# Changing a minibinder against human cofilin-1

Target, human cofilin-1: ASGVAVSDGVIKVFNDMKVRKSSTPEEVKKRKKAVLFCLSEDKKNIILEEGKEILVGDVGQTVDDPYATFVKMLPDKDCRYALYDATYETKESKKEDLVFIFWAPESAPLKSKMIYASSKDAIKKKLTGIKHELQANCYEEVKDRCTLAEKLGGSAVISLEGKPL

Starting binder: QHLSPEERARERQRLLEEMARFLVREMGIPPSEAERRIRLYREAFSDEQLDRMLREFVREYLQ

This is the structural model for those sequences.
């Protein structure tokens, strides 16, 4: 009664995105690089948003800049949650981590901002082991790769998605 | 519109308390749940964002 429920589809997608072991090359290509979650029409569930995804296999083929493509998926007049599988480098190593993103643009309705804000803890509890979170309120903020890099590791991050910071 | 930072913080707190009361009285939310939601709004949004949201709240629900 504290908020909306999280659909099994969201939890399944998260677990599929988190698991990196024992995957064939074809399975890797079909793994999600980015997805959006939204409220269901009746506002009772957080669900996977159909048609809003980037696959690992798309990167370097139909998707040149996966982060820029992801940002373009965010609507300007409503909130979303997202998972983005960020590839980044520090001086020490190349890393890959899931980032939970709460998109809350200024033009979103007040009720949407309130529902998504109050439901965020419930969805995060279902995403067991997620280490990184980003909230963004405008395209200028989220487009800036330094914004995400700061959440991933601050000044230690030297590149994001193959591009130097 | 030229409130000091301290005055802005007091007004923000006052309006958040009004929002909490609205949630309880008009939407039937238990008081502990209303308090939880207010805390979550503070965690999710900057002071500036909250001020804009609270102005919208006043306009839409208190006028």
């Amino acid at each position: 009664a504290s908020g909306v429920a999280v659909s099994d589809g969201v939890i399944k997608v998260f677990n599929d995105m988190k698991v990196r072991k024992s995957s064939t090359p074809e399975e890797v290509k079909k793994r999600k690089k980015a997805v959006l979650f939204c409220l269901s029409e009746d506002k009772k569930n957080i669900i996977l948003e159909e048609g809003k995804e980037i696959l690992v296999g798309d990167v370097g083929q139909t998707v040149d800049d996966p982060y820029a493509t992801f940002v373009k998926m965010l609507p300007d007049k409503d909130c979303r949650y997202a998972l983005y599988d960020a590839t980044y480098e520090t001086k020490e190593s190349k890393k890959e981590d899931l980032v939970f993103i709460f998109w809350a643009p200024e033009s979103a309705p007040l009720k949407s901002k309130m529902i998504y804000a109050s439901s965020k803890d419930a969805i995060k509890k279902k995403l067991t082991g997620i280490k990184h979170e980003l909230q963004a309120n405008c395209y200028e903020e989220v487009k800036d790769r330094c914004t995400l890099a700061e959440k991933l590791g601050g000044s230690a991050v030297i590149s994001l998605e193959g591009k130097p910071l | 519109q030229h409130l000091s930072p301290e005055e802005r913080a007091r007004e923000r707190q006052r309006l958040l308390e009004e929002m909490a009361r609205f949630l309880v009285r008009e939407m039937g939310i238990p008081p502990s749940e209303a308090e939880r939601r207010i805390r979550l709004y503070r965690e999710a949004f900057s002071d500036e964002q909250l001020d804009r949201m609270l102005r919208e709240f006043v306009r839409e629900y208190l006028q």

All structures and shifts in binding described here were computed, not measured.

## Step 1: Phenylalanine in place of Leu23 and Tyr41, histidine in place of Arg37, tyrosine in place of Phe45

In this variant, predicted binding was weaker than in the starting design, which was kept. Both new phenylalanines touched target Met114, but the binder's loop residue 45 left target Phe102, Lys113 and Ala117 for Ala104 and Asn137. That shift may have offset the added packing.

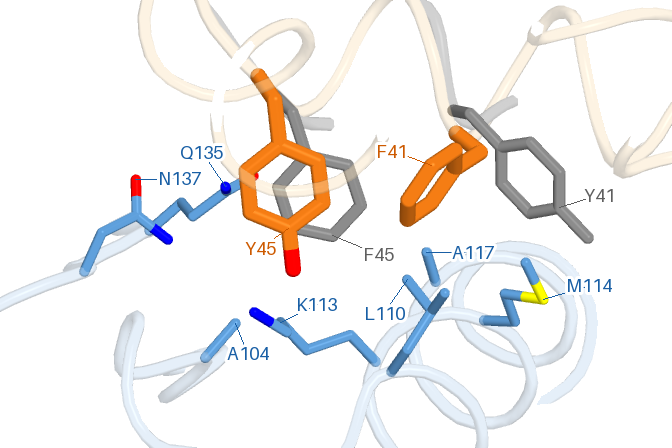
Tyrosine in place of Phe45 and phenylalanine in place of Tyr41 (old gray, new orange), with target Lys113, Met114 and Ala117 (blue). Here and below, any dashes link polar atoms that lie close in one sampled model; the description keeps to bonds found in a majority of the models.

## Step 2: Leucine in place of Tyr41, glutamine in place of Ala44 and Phe45, methionine in place of Glu56

This variant's modelled binding fell far below the starting design's, with no reliable placement on the target. Losing the two rings that had covered target Phe102, Lys113, Met114 and Ala117 was a plausible cause.

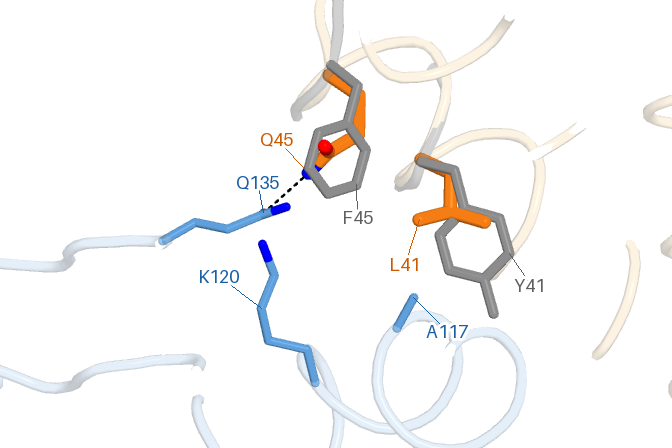
Glutamine in place of Phe45 and leucine in place of Tyr41, old binder overlaid on the new pose, with target Ala117 and Gln135.

## Step 3: Threonine in place of Arg36, tyrosine in place of Met53

Predicted affinity improved, and both changes were carried forward. Binder Tyr53 preserved methionine's contacts with target Leu110 and Lys113, reached Met114 and hydrogen-bonded to Glu106. A ring with a polar tip may have suited this mixed surface, although binder residue 36 changed too, losing its hydrogen bond to the target's Ser118 backbone.

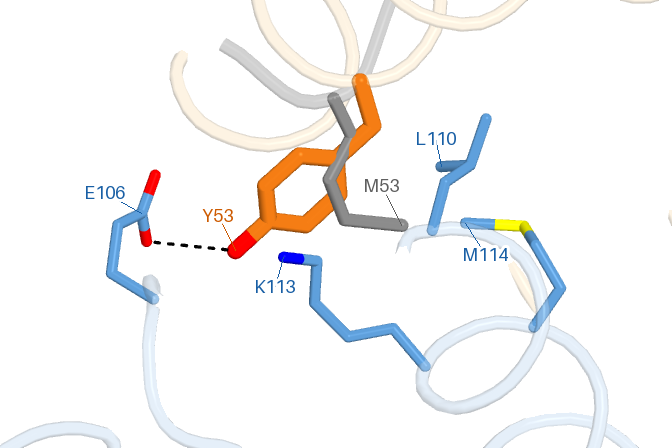
Tyrosine in place of Met53, with target Glu106, Leu110, Lys113 and Met114.

## Step 4: Asparagine in place of Ser46, valine in place of Gln49

With this pair, computed binding was far weaker than in the best design so far. Binder residue 46 had no stable contact either way, while Val49 could not replace glutamine's hydrogen bond to target Asn137, making it the likelier cause.

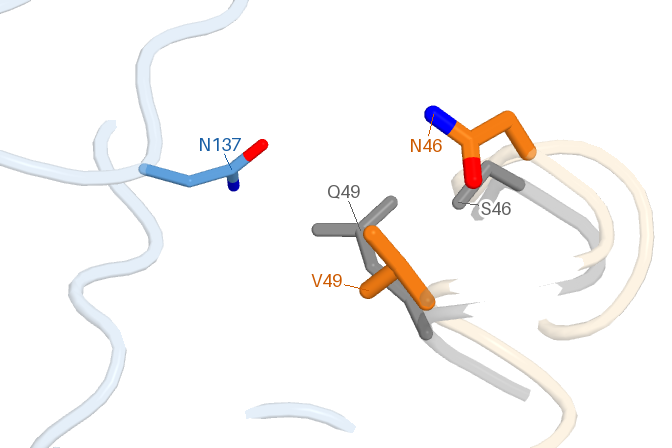
Valine in place of Gln49 and asparagine in place of Ser46, with target Asn137.

## Step 5: Valine in place of Glu33, aspartate in place of Arg37, histidine in place of Arg52, tryptophan in place of Glu56

This variant was expected to bind far more weakly, and its position was uncertain. It lacked the arginines that had lain against target Ser118 and paired with Glu106, but no single change could be blamed.

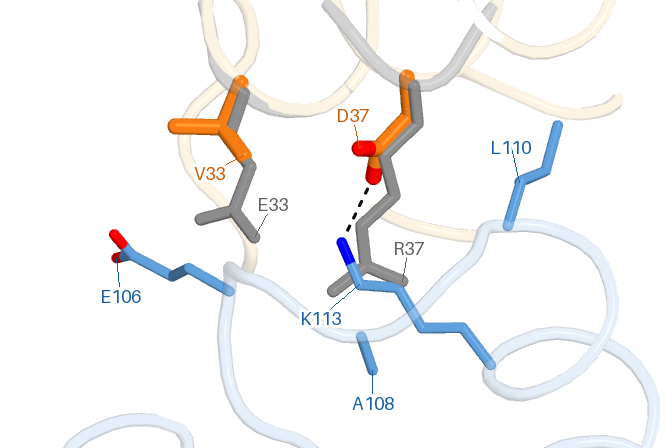
Aspartate in place of Arg37 and valine in place of Glu33, old binder overlaid on the new pose, with target Glu106 and Leu110.

## Step 6: Phenylalanine in place of Leu23, glutamine in place of Leu40

Predicted affinity slipped slightly. Binder Phe23 reached target Met114, and the new glutamine hydrogen-bonded to the target's Ser118 backbone. However, binder Met19 and Tyr53 both lost touch with target Met114, perhaps cancelling those gains.

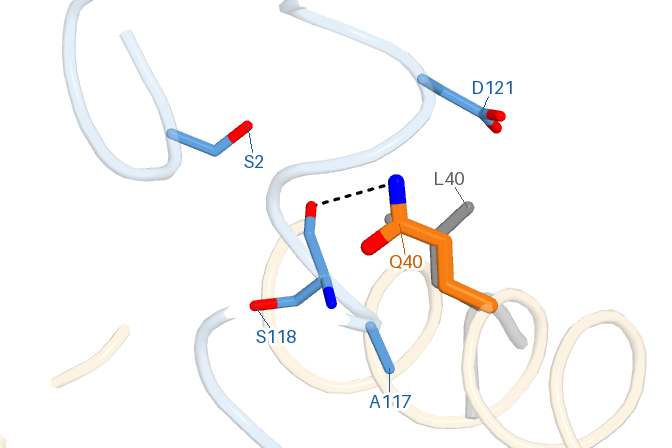
Glutamine in place of Leu40, with target Ser118 and Asp121.

## Step 7: Arginine in place of Thr36, alanine in place of Phe45, serine in place of Arg52, methionine in place of Tyr53

Here, modelled binding was far weaker, and no dependable pose emerged. Alanine was probably too small to replace the ring against target Lys113, Met114 and Ala117, and serine could not form a salt bridge with target Glu106.

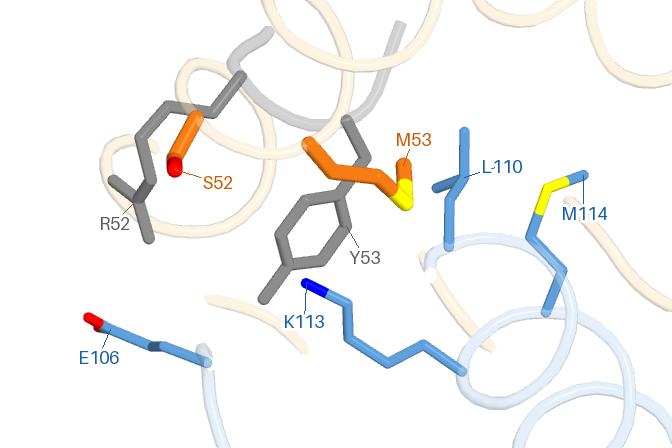
Methionine in place of Tyr53 and serine in place of Arg52, with target Glu106 and Leu110.

## Step 8: Phenylalanine in place of Leu23 and Tyr41

This variant was predicted to bind more strongly than the step 3 design and became the best design so far. Both rings rested on target Met114, with binder Phe41 also meeting target Lys113. Elsewhere, binder Phe22 and Met27 reached target Met114 and Ile115, respectively. Fuller burial of this hydrophobic patch probably helped.

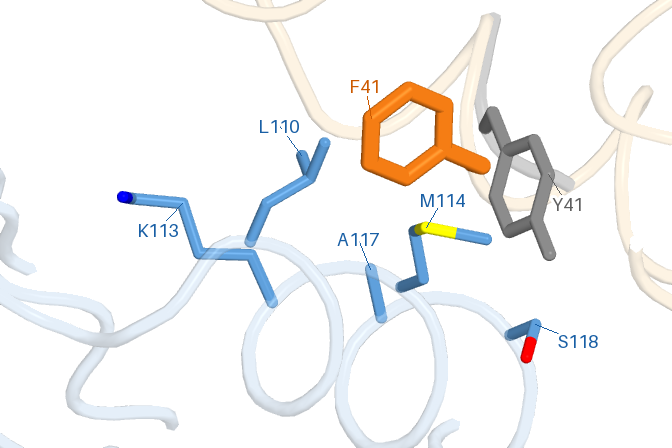
Phenylalanine in place of Tyr41, with target Lys113 and Met114.

## Step 9: Serine in place of Glu6 and Arg52, lysine in place of Thr36, glutamine in place of Leu40

Computed affinity diminished. Binder residues 6 and 36 made no lasting contacts, and Ser52 gave up the salt bridge to target Glu106. New links from binder Gln40 to target Asp121 and binder Glu26 to target Lys111 apparently did not compensate.

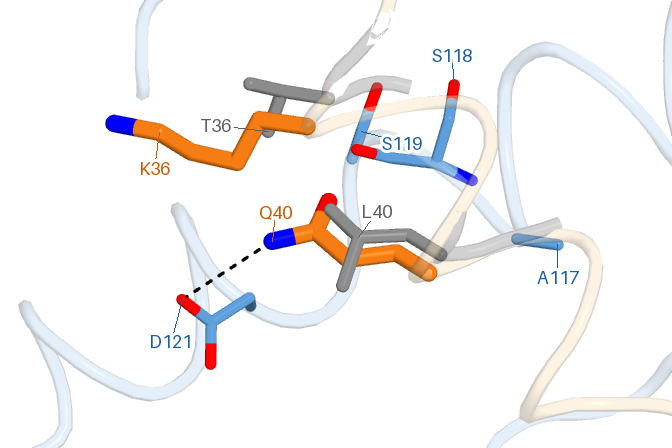
Glutamine in place of Leu40 and lysine in place of Thr36, with target Ser118 and Asp121.

## Step 10: Tyrosine in place of Phe45, methionine in place of Tyr53

In this variant, predicted binding was about as strong as in the step 8 design, which stayed. Binder Tyr45 only grazed the target, and Met53 traded target Glu106 for Leu110. A salt bridge from binder Glu26 to target Lys111 may have balanced the losses.

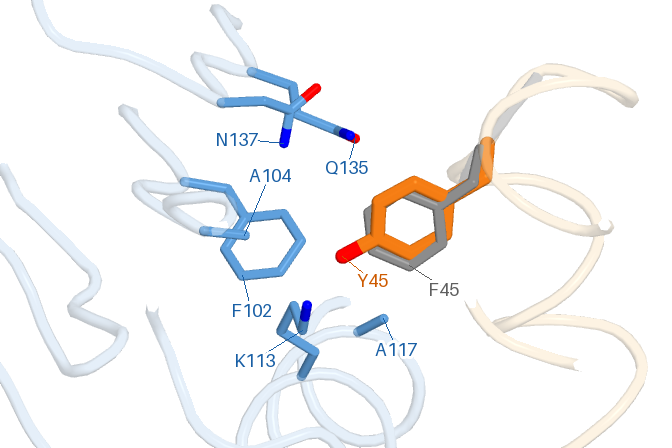
Tyrosine in place of Phe45, with target Ala104, Lys113 and Ala117.

## Step 11: Glutamine in place of Met27, methionine in place of Tyr53

This pair's modelled binding was far weaker. The polar glutamine scarcely reached target Ile115, the hydrogen bond to target Glu106 vanished, and binder Arg37 lost its bonds to target Ser118 and Ser119. These losses may have added up.

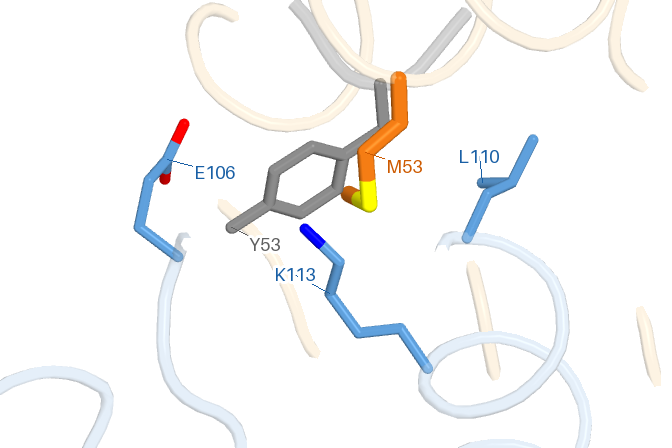
Methionine in place of Tyr53, with target Glu106, Leu110 and Lys113.

## Step 12: Lysine in place of Thr36, glutamine in place of Leu40, tyrosine in place of Phe45, methionine in place of Tyr53

Predicted affinity dropped sharply. Binder Gln40 bonded to target Asp121, but binder Arg37 again lost its serine bonds. Because the other two changes were tolerated in step 10, the binder's Lys36 and Gln40 pair appeared costly in this setting.

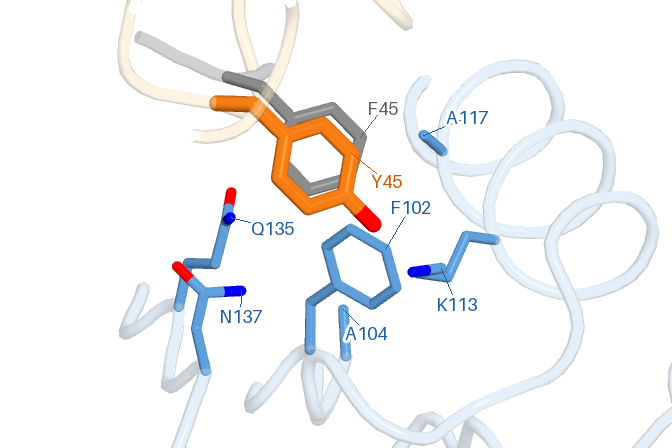
Tyrosine in place of Phe45, with target Ala104 and Lys113.

## Step 13: Glutamine in place of Met27, histidine in place of Arg37

With these changes, computed binding was weaker. Binder Gln27 left target Ile115 for the backbone of Lys43. The histidine still touched target Ser118 but, perhaps for lack of reach, made neither of arginine's hydrogen bonds.

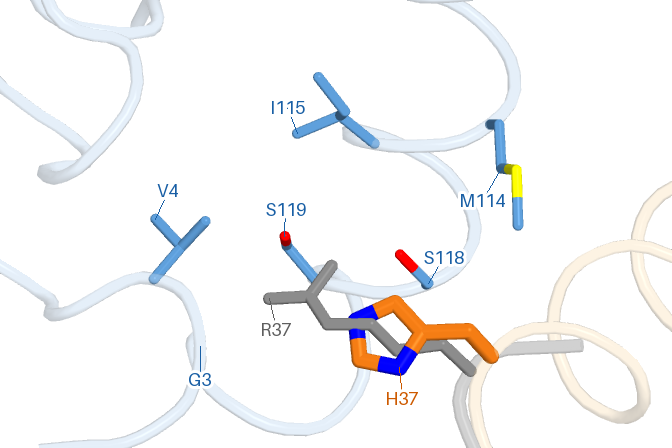
Histidine in place of Arg37, with target Ser118 and Ser119.

## Step 14: Arginine in place of Phe23, valine in place of Glu56

This variant was expected to bind far more weakly and could not be placed with confidence. A charge probably suited target Met114 poorly, while valine, a weak helix former, may have disturbed the helix facing target Leu110.

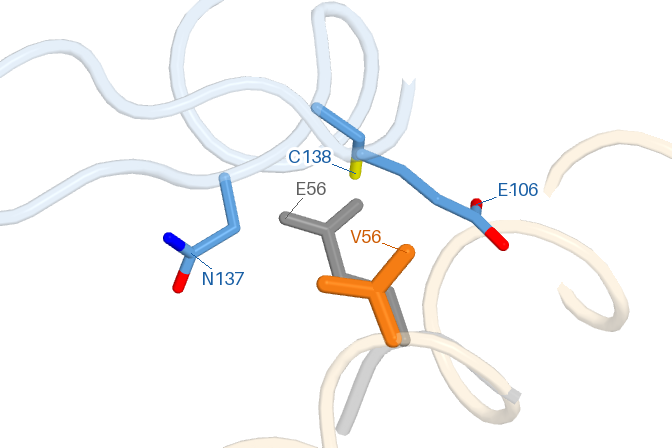
Valine in place of Glu56, old binder overlaid on the new pose, with target Glu106 and Asn137.

## Step 15: Leucine in place of Phe23, isoleucine in place of Glu33

Predicted affinity was roughly retained, and neither change was kept. The leucine only brushed target Met114, while the isoleucine exchanged a hydrogen bond to target Gly3 for contact with Ser2. The ring at binder position 23 seemed dispensable here.

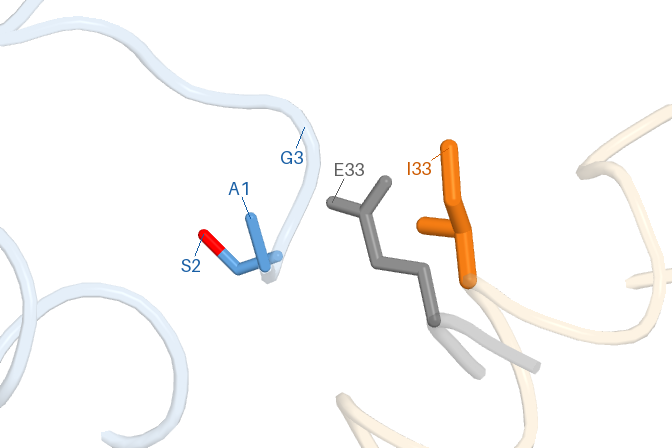
Isoleucine in place of Glu33, with target Ala1, Ser2 and Gly3.

## Step 16: Isoleucine in place of Met19, lysine in place of Met27, tyrosine in place of Ala44, glutamine in place of Phe45

In this variant, modelled binding was far weaker, with no trustworthy pose. Polar side chains replaced hydrophobic ones facing target Ile115 and Ala117, and the bulky tyrosine may have crowded the backbone hydrogen bond to target Gln135.

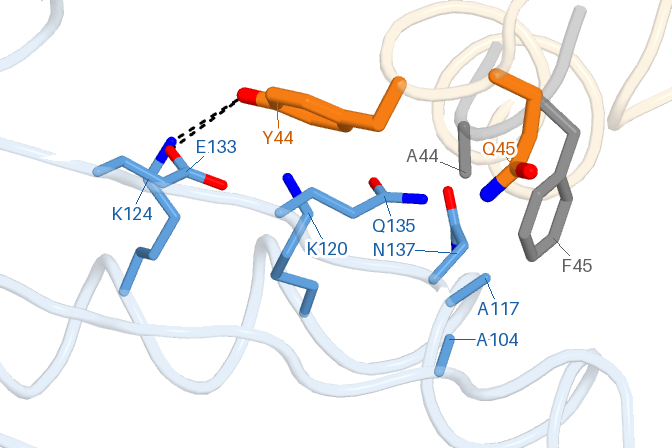
Tyrosine in place of Ala44 and glutamine in place of Phe45, with target Ala117 and Gln135.

## Step 17: Arginine in place of Pro5, aspartate in place of Pro30, leucine in place of Glu33, valine in place of Arg37

This variant's predicted binding was on par with the best design so far, which stayed. Binder positions 5 and 30 made no stable contacts. Hydrogen bonds to target Gly3, Ser118 and Ser119 disappeared, possibly offset by binder Phe23 spreading onto target Ser2, Ile115 and Ser118.

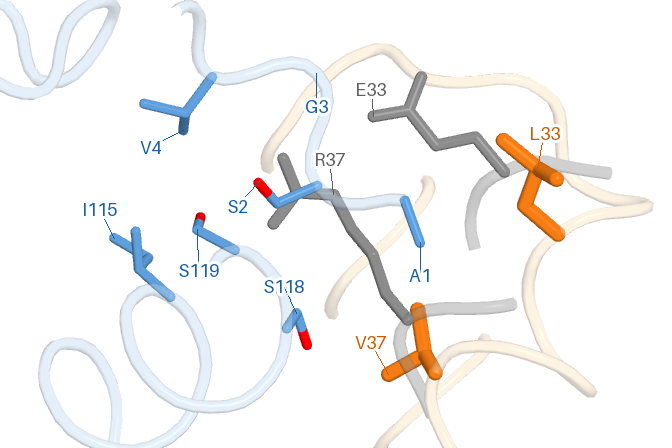
Valine in place of Arg37 and leucine in place of Glu33, with target Ala1 and Ser118.

## Step 18: Tryptophan in place of Met19, glutamine in place of Arg37, valine in place of Phe41, asparagine in place of Arg52

Computed affinity held about level, and the changes were not kept. Tryptophan and valine both touched target Met114, glutamine bonded to target Ser118, and the salt bridge to target Glu106 was lost. The binder also shifted, so this tolerance might not apply to the earlier pose.

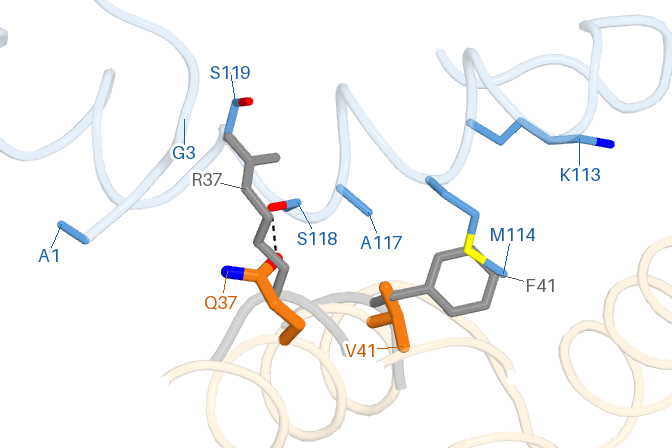
Glutamine in place of Arg37 and valine in place of Phe41, with target Met114 and Ser118.

## Step 19: Glutamine in place of Met27 and Leu40, leucine in place of Ala34, methionine in place of Tyr53

In this variant, predicted binding was stronger than in the step 8 design, and all four changes were kept. Binder Gln40 hydrogen-bonded to both target Asp121 and the Ser118 backbone, as an amide can. Binder Gln27 stayed against target Ile115, binder Met53 met target Leu110 and Lys113, and binder Glu26 paired with target Lys111.

Only binder Leu34 and Gln40 separated this variant from the much poorer one in step 11, so together they made the difference. Leu34 had no lasting target contact to explain any part it played.

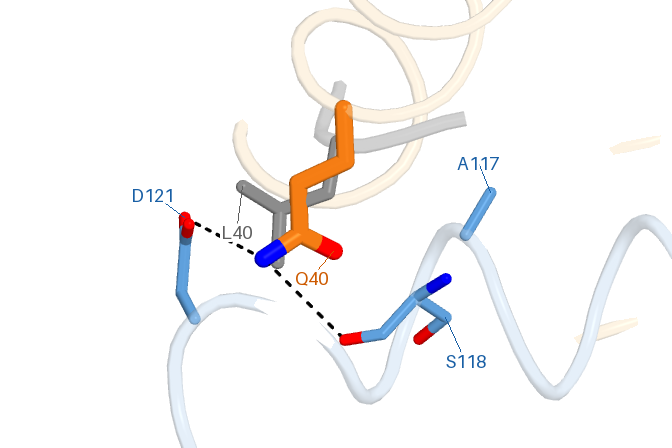
Glutamine in place of Leu40, with target Ala117, Ser118 and Asp121.

## The resulting design

Step 19 gave the best design overall, with a confidently modelled interface and far stronger predicted binding than the start. It carried Phe23, Gln27, Leu34, Thr36, Gln40 and Phe41, with Met53 restored.

Final binder: QHLSPEERARERQRLLEEMARFFVREQGIPPSELETRIRQFREAFSDEQLDRMLREFVREYLQ

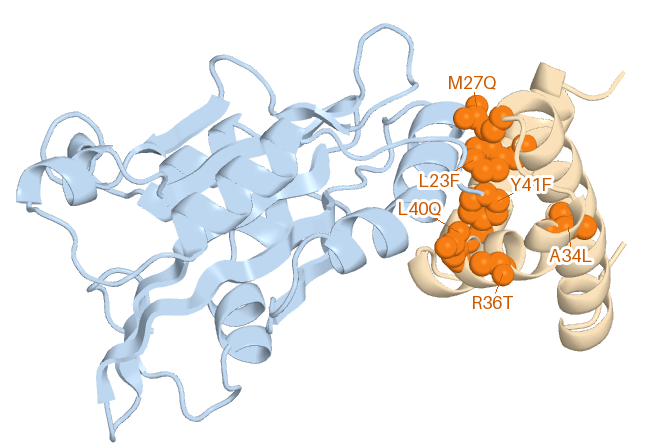
The final complex, with the target pale blue, the binder pale orange and side chains differing from the start as orange spheres.

## What cofilin-1 wants from a binder

The predictions favored hydrophobic cover over target Leu110, Met114, Ile115 and Ala117, supplied by binder Met19, Phe23, Phe41, Phe45, Phe57 and Tyr61. Binder position 53 accepted methionine or tyrosine, depending on the accompanying changes.

Around that core, they favored matched polar partners. Binder Glu26 and Arg52 formed salt bridges with target Lys111 and Glu106, while binder Arg37, Gln49 and the Ala44 backbone bonded to target Ser118, Asn137 and Gln135, respectively. Glutamine at binder position 40 could link target Ser118 and Asp121, but accompanied a gain in only one combination.

The predictions disfavored binders with alanine or glutamine at 45, larger residues at 44, valine at 49, positive charge at 23 or 27, or a hydrophobic replacement for Glu56. Because these changes always came with others, each warning remained an inference.